Shaping a minibinder for ClpS

The target is the ATP-dependent Clp protease adapter protein ClpS from Thiomonas arsenitoxydans.

Target sequence: MKTFGASIAEAEVLRPTMKTLVMHNAEDVSFQQVWAVLGRAFHFPIQITRQIALQAHREGTADVFTASREVIEAKRSVCDRAAETEGCPQLMFSMRDA

Starting binder sequence: MRELIERARKKLKELKKSGPKNYKEIILNFIEEQLEGMSIKEKVAYLDKMVDIALELGDKNVASSINDMYQEAKAELQ

Here is the predicted structure of the unmutated complex.
Amino acid sequence: MKTFGASIAEAEVLRPTMKTLVMHNAEDVSFQQVWAVLGRAFHFPIQITRQIALQAHREGTADVFTASREVIEAKRSVCDRAAETEGCPQLMFSMRDA
Amino acid sequence: MRELIERARKKLKELKKSGPKNYKEIILNFIEEQLEGMSIKEKVAYLDKMVDIALELGDKNVASSINDMYQEAKAELQ
């Protein structure tokens, strides 16, 4: 039998939490590295990746993708590992509420 | 358009290699001169490629300025 807290949990399931993956500017990271890192997690056209990179350069951060928490957690993990593989571990990713 | 893009690529590589302190101004002025006489559709296509070239050369500041010109041209096209 479910308690009062279980009813709250059921309401949260009916309205999935949406998150936005955020890329942070990194001065010593090339566009080629950003392209390679994002390419591990996404299949953006080059013009979209270009806009993300330039926005991060200008604004300090750029919104990359919005989806459920589970999807964004997975994409962030892929990007973090890809950044290490591509020699740019300073390329940081975070999550924010959509 | 292909030949124009390749001449621009060579020019930007030369300027970045020689490194004059005002090379960003020189690059942007070169681009403005190339745009004279182009239709809006041609400007959009040219500037799109020039943003890519600046990024390939590792110059985010130049790429950002060219991208502003590109976005302006796109807005005029619509």

Every structure and binding effect here comes from computation, with nothing measured in a laboratory.

What does Asp48Glu + Glu56Gln, in the binder's third helix, do to the starting design, our first reference? Prediction: the variant ranks far lower. In the reference, binder Asp48 holds target Arg50 through a salt bridge and a backbone hydrogen bond, while Glu56 only grazes target Gln32. The variant cannot be placed reliably on the target, and the two swaps' effects cannot be separated here.

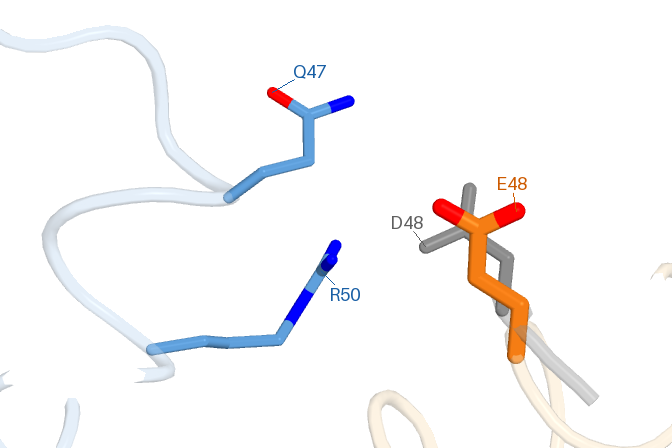
Asp48Glu near target Gln47 and Arg50, with the old side chain gray, the new one orange and target residues blue. Here and below, any dashes link polar atoms that lie close in one sampled model; the text follows the consensus of the predictions, so the two can differ.

How does Glu56Phe fare alone? Prediction: binding is improved. Where glutamate hardly reached the target, phenylalanine lies against target Phe31, Gln32 and Ile46, and its backbone hydrogen-bonds to Gln32. Binder Leu55 also gains contact with target Leu54. A ring probably suits this largely hydrophobic patch better than a charge does. This design becomes the reference.

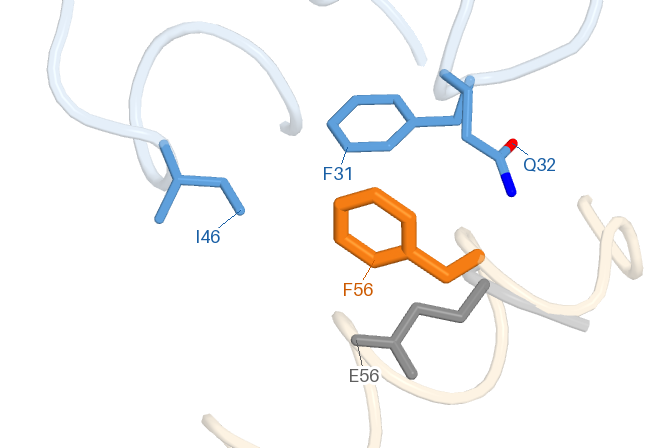
Glu56Phe with target Phe31, Gln32 and Ile46.

What about Lys60Asn + Asn67Ser, in the fourth helix? Prediction: the pair ranks lower. Binder Asn60 still touches target His57 but lacks lysine's hydrogen bonds to the target backbone at Ala26 and Val29. Ser67 trades contact with target Leu54 for a hydrogen bond to Gln51, and binder Ser64 gains a backbone hydrogen bond to target Arg58. The new bonds apparently do not repay the losses.

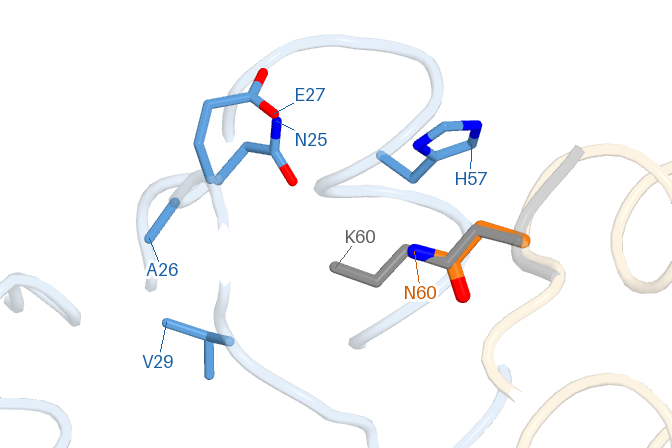
Lys60Asn with target Ala26, Val29 and His57.

What follows from Tyr70Arg, farther along that helix? Prediction: the variant is expected to bind far worse. Binder Tyr70 only brushes target Arg50, yet without it no dependable bound arrangement emerges. So faint a contact does not explain the drop; the ring may support the binder's own fold.

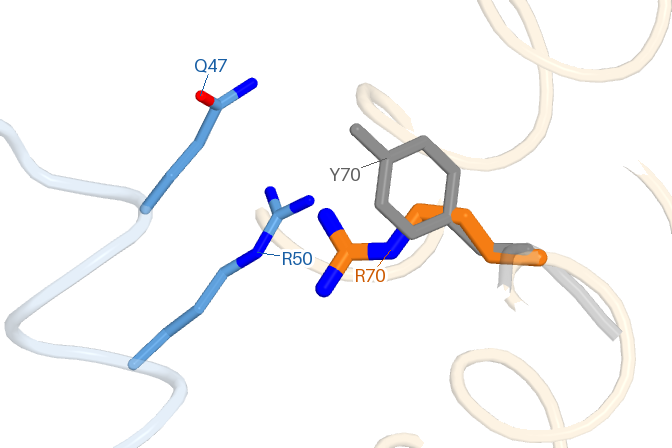
Tyr70Arg, laid onto the earlier design's pose, with target Gln47 and Arg50.

What happens with Lys60Arg? Prediction: affinity is lower. Arginine keeps the positive charge, the contact with target His57 and the hydrogen bond to the backbone of target Val29, but loses the bond to Ala26. Its broad, flat tip may fit this target loop less well than lysine's compact one.

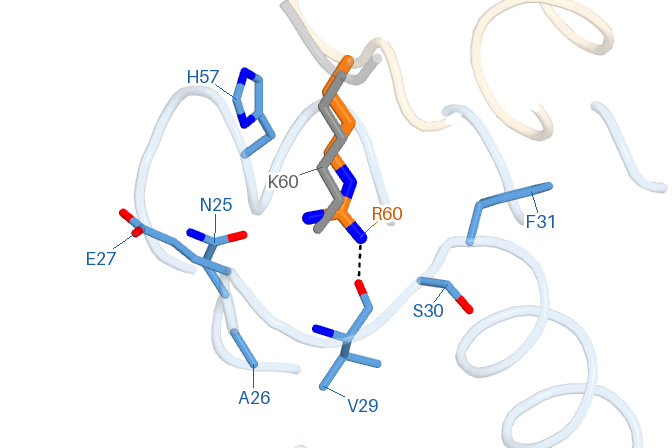
Lys60Arg with target Ala26, Val29 and His57.

Where does Asn61Met + Gln71Lys, both in the fourth helix, leave the design? Prediction: it ranks far lower. Binder Asn61 hydrogen-bonds to target His57, a role methionine is poorly equipped for, while Gln71 merely skims target Gln51. The variant has no trustworthy placement, and either swap could be responsible.

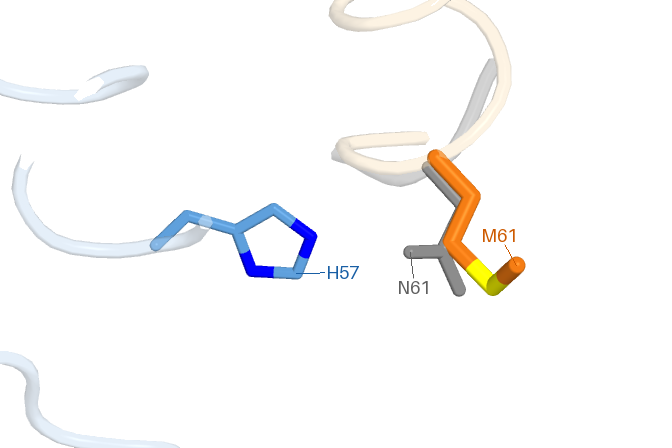
Asn61Met with target His57.

What does this round's Lys60Trp + Asn67Gln bring? Prediction: affinity is higher. Binder Trp60 gives up lysine's hydrogen bonds to the target loop and spreads across target Ser30, Phe31, Ala53, Leu54 and His57. The longer Gln67 keeps contact with target Leu54 and adds a hydrogen bond to Arg50. Both broader burial and the new bond could contribute. The pair is carried forward in the reference.

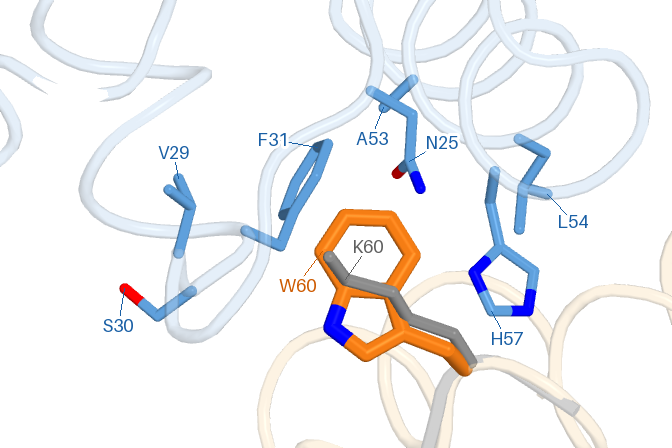
Lys60Trp with target Val29, Ser30, Phe31, Ala53, Leu54 and His57.

And Trp60Glu? Prediction: binding is greatly reduced. The ring that covered the target surface from Phe31 to His57 is gone, and the binder finds no reliable position. Glutamate offers little nonpolar area, and burying its charge beside target Phe31 and Leu54 would probably be costly.

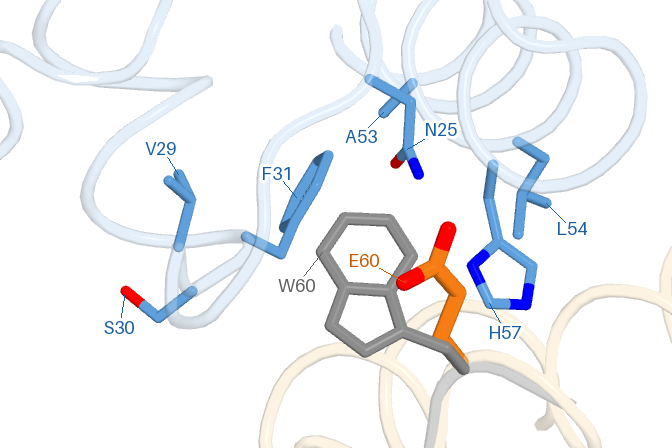
Trp60Glu, laid onto the earlier design's pose, with target Phe31, Ala53, Leu54 and His57.

How does Trp60Tyr + Gln67Phe compare? Prediction: it ranks below the reference. Binder Tyr60 touches target Phe31, Ala53 and His57 and hydrogen-bonds to the Phe31 backbone, but misses Ser30 and Leu54. Phe67 stays against target Leu54 and loses the hydrogen bond to Arg50. The smaller ring at 60, the lost amide at 67, or both may account for this.

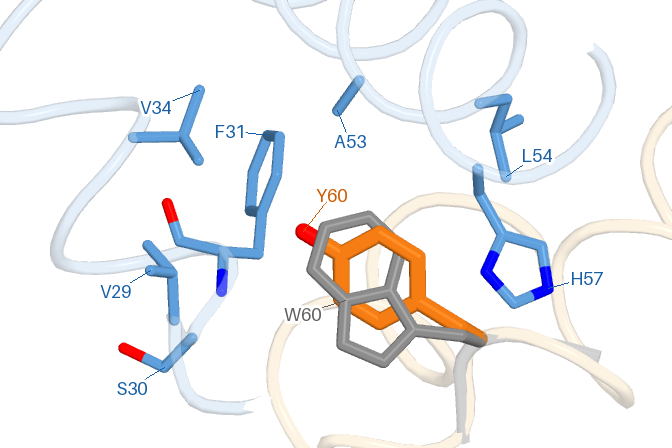
Trp60Tyr with target Ser30, Phe31, Ala53, Leu54 and His57.

What is the effect of Asp68Glu + Tyr70Gln? Prediction: affinity is much lower. Binder Asp68 forms a salt bridge with target Arg58, which Glu68 scarcely reaches. Gln70 grazes target Arg50, as tyrosine did, but no longer Gln47. New hydrogen bonds, from binder Trp60 to the target Val29 backbone and from binder Gln67 to target Arg58, do not rescue the design. The salt bridge is one suspect, but losing Tyr70 was already costly on its own.

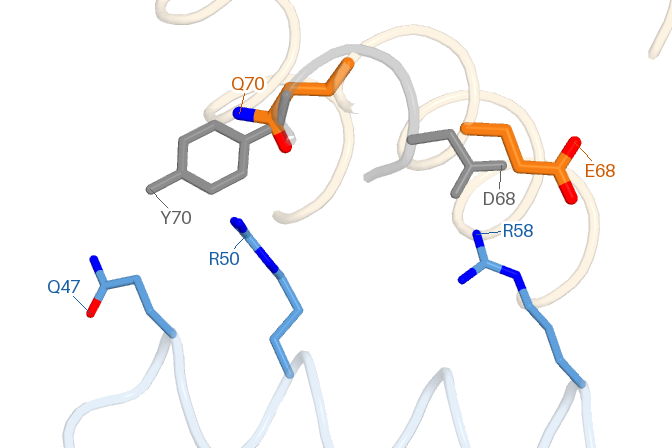
Asp68Glu + Tyr70Gln with target Gln47, Arg50 and Arg58.

Back in the third helix, what comes of Asp52Tyr + Phe56Tyr? Prediction: binding is essentially unchanged. Binder position 52 exchanges its salt bridge with target Arg50 for ring contacts with Ile46 and Arg50. Tyr56 keeps target Phe31 and Gln32 but loses Ile46 and the backbone hydrogen bond, while binder Trp60 gains a bond to the target Val29 backbone. Gains and losses may cancel, and the reference stays.

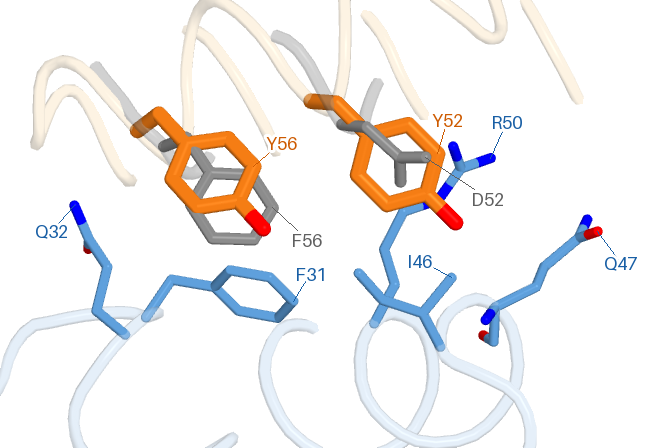
Asp52Tyr + Phe56Tyr with target Phe31, Gln32, Ile46 and Arg50.

How does the design respond to Asp48His? Prediction: it ranks far lower. In this reference, binder Asp48 hydrogen-bonds to target Gln47 as well as holding Arg50 by salt bridge and backbone hydrogen bond. Histidine manages only a hydrogen bond to Arg50. A bulkier, mostly neutral ring seems unable to reproduce that network.

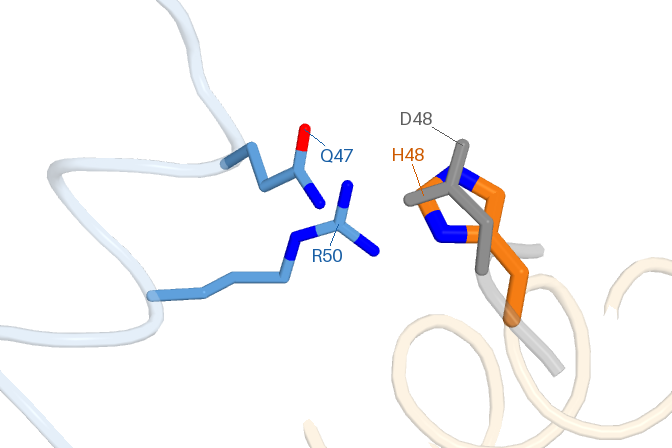
Asp48His with target Gln47 and Arg50.

What about Phe56Gln + Trp60Leu? Prediction: the variant should bind much worse. Binder Gln56 makes no lasting contact with the target, and Leu60 touches only target His57. Both rings around target Phe31 disappear together, so their shares are unknown, but leucine, though hydrophobic, covers far less than tryptophan did.

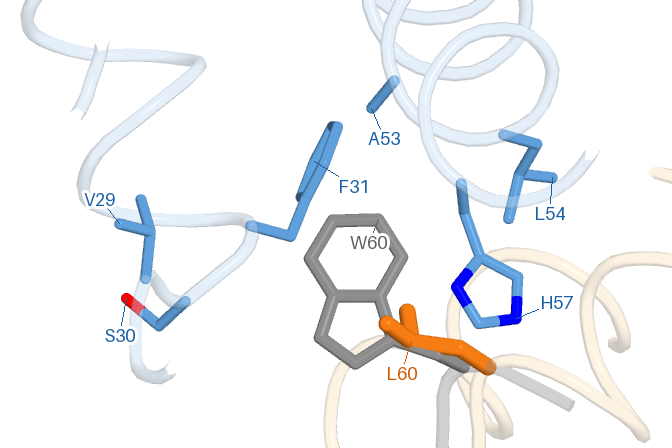
Trp60Leu with target Phe31, Ala53, Leu54 and His57.

Where does Leu55Glu + Tyr70Glu rank? Prediction: far below the reference. Binder Leu55 normally nestles against target Phe31, Arg50 and Leu54, while Tyr70 lightly touches target Gln47 and Arg50. The variant yields no credible complex. A charge at 55 plausibly suits those nonpolar neighbours poorly, but the loss of Tyr70 could be enough by itself.

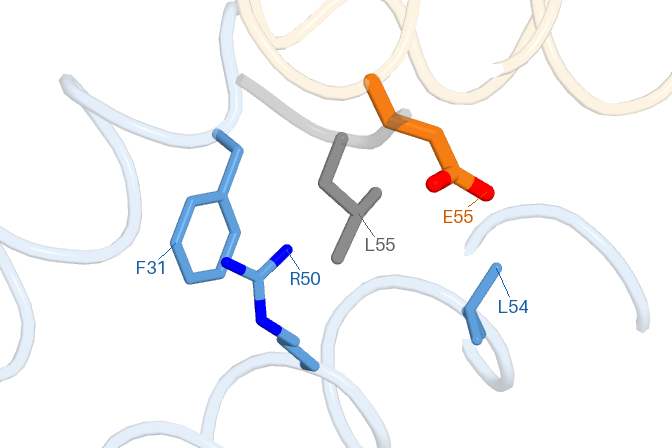
Leu55Glu with target Phe31, Arg50 and Leu54.

What does Asp48Glu do without a second swap? Prediction: binding is sharply reduced. Glutamate keeps the salt bridge with target Arg50 but loses the backbone hydrogen bond to it and the hydrogen bond to Gln47. Binder Trp60 gains a bond to the target Val29 backbone, which does not compensate. Charge alone appears insufficient: one extra methylene seems to spoil the geometry, which may also explain the first round.

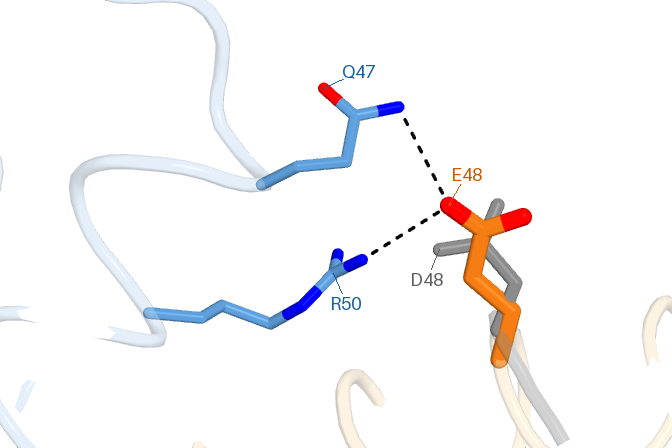
Asp48Glu with target Gln47 and Arg50.

How does Asp52Trp + Asp68Glu turn out? Prediction: it ranks about level with the reference, which is retained. Binder Trp52 lies against target Phe31, Ile46 and Arg50, while Phe56 loses target Ile46 and its backbone bond to Gln32. Binder Trp60 again bonds to the target Val29 backbone. Salt bridges at both swapped positions disappear, as does binder Ser64's hydrogen bond to target Arg58. Since Glu68 is tolerated here, Tyr70Gln looks the likelier cause of that earlier pair's drop, though Trp52 could be masking a cost.

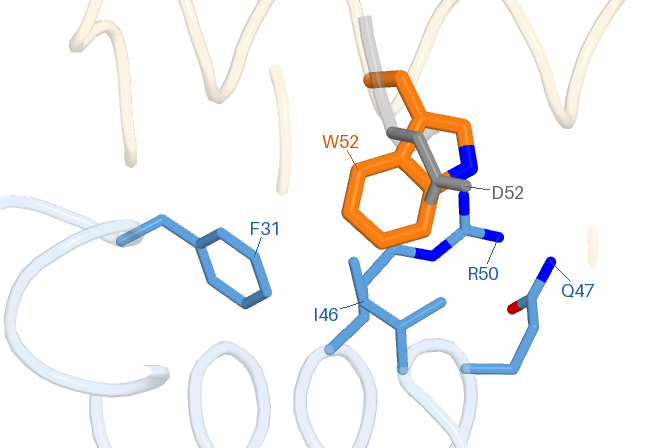
Asp52Trp with target Phe31, Ile46 and Arg50.

What does Ser64Ala, in the fourth helix, do? Prediction: affinity is about the same. The binder serine's hydrogen bond to target Arg58 goes, but alanine engages that arginine through its backbone. The hydroxyl therefore seems dispensable, and the reference stands.

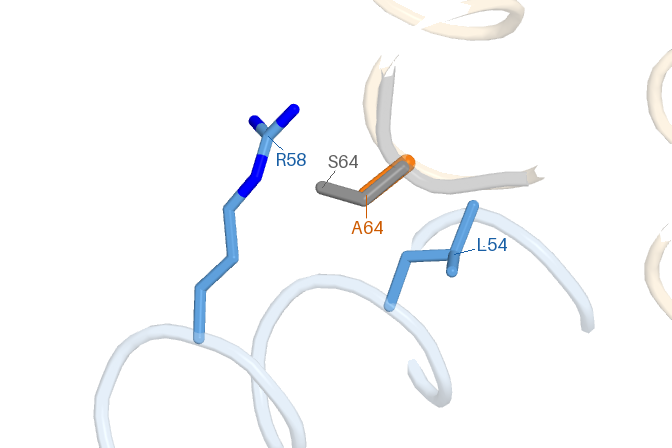
Ser64Ala with target Leu54 and Arg58.

And Ser64Asp? Prediction: binding is effectively unchanged, so serine stays. Binder Asp64 replaces the hydrogen bond to target Arg58 with a salt bridge. Exposed charge pairs often gain little because water competes for both partners, and that may apply here.

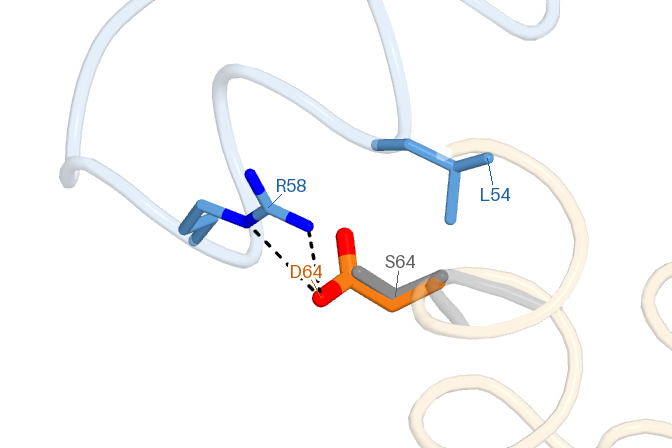
Ser64Asp with target Leu54 and Arg58.

What results from Val51Ala + Asp52Asn, in the third helix? Prediction: the design is expected to bind better. Binder Ala51 still rests against target Arg50, Asn52 hydrogen-bonds to it in place of the salt bridge, and Asp48 gains closer contact with target Gln47. The smaller alanine may let the helix settle, or a neutral amide may be easier to bury, but neither swap is tested alone. This becomes the reference.

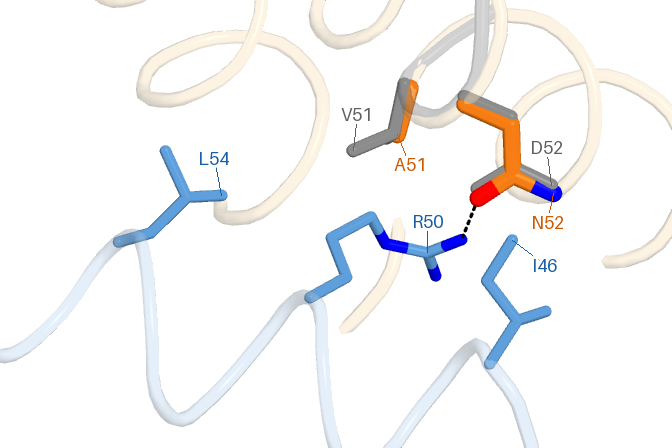
Val51Ala + Asp52Asn with target Ile46, Arg50 and Leu54.

That design is the best overall. It carries Val51Ala + Asp52Asn + Glu56Phe + Lys60Trp + Asn67Gln, ranks far above the start and has a confidently predicted interface.

Final binder sequence: MRELIERARKKLKELKKSGPKNYKEIILNFIEEQLEGMSIKEKVAYLDKMANIALFLGDWNVASSIQDMYQEAKAELQ

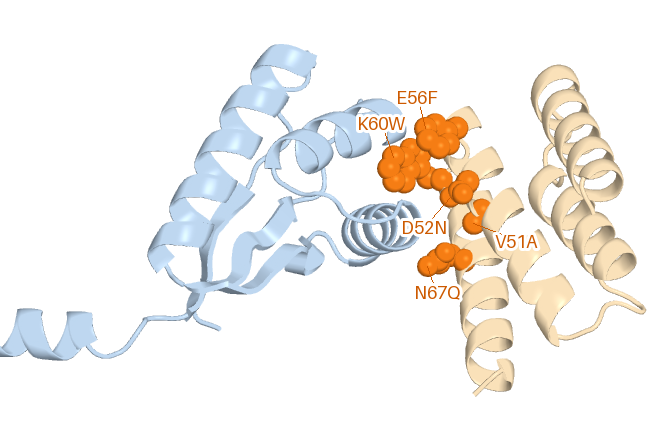
The whole final complex, with the target pale blue, the binder pale orange and side chains that differ from the start as orange spheres.

Against ClpS, the predictions favor broad nonpolar cover around target Phe31, Ile46, Ala53 and Leu54. That means an aromatic ring at binder position 56 and tryptophan at 60, with leucine kept at 55. Designs with smaller or charged residues at 60 rank lower.

Around target Arg50, the predictions favor precise polar contacts. Aspartate at binder position 48 is preferred even over glutamate. Alanine at 51 with asparagine at 52, and glutamine at 67, belong to the best combination, although none is isolated. Position 52 appears to need no charge and accepts large rings in the pairs tried.

The edge near target Arg58 looks more forgiving: binder position 64 takes serine, alanine or aspartate, and the salt bridge from Asp68 may be optional. Binder Asn61, which bonds to target His57, is worth keeping on the limited evidence. Finally, the predictions argue against replacing binder Tyr70, since every design lacking it ranks far lower despite its slight contact with the target.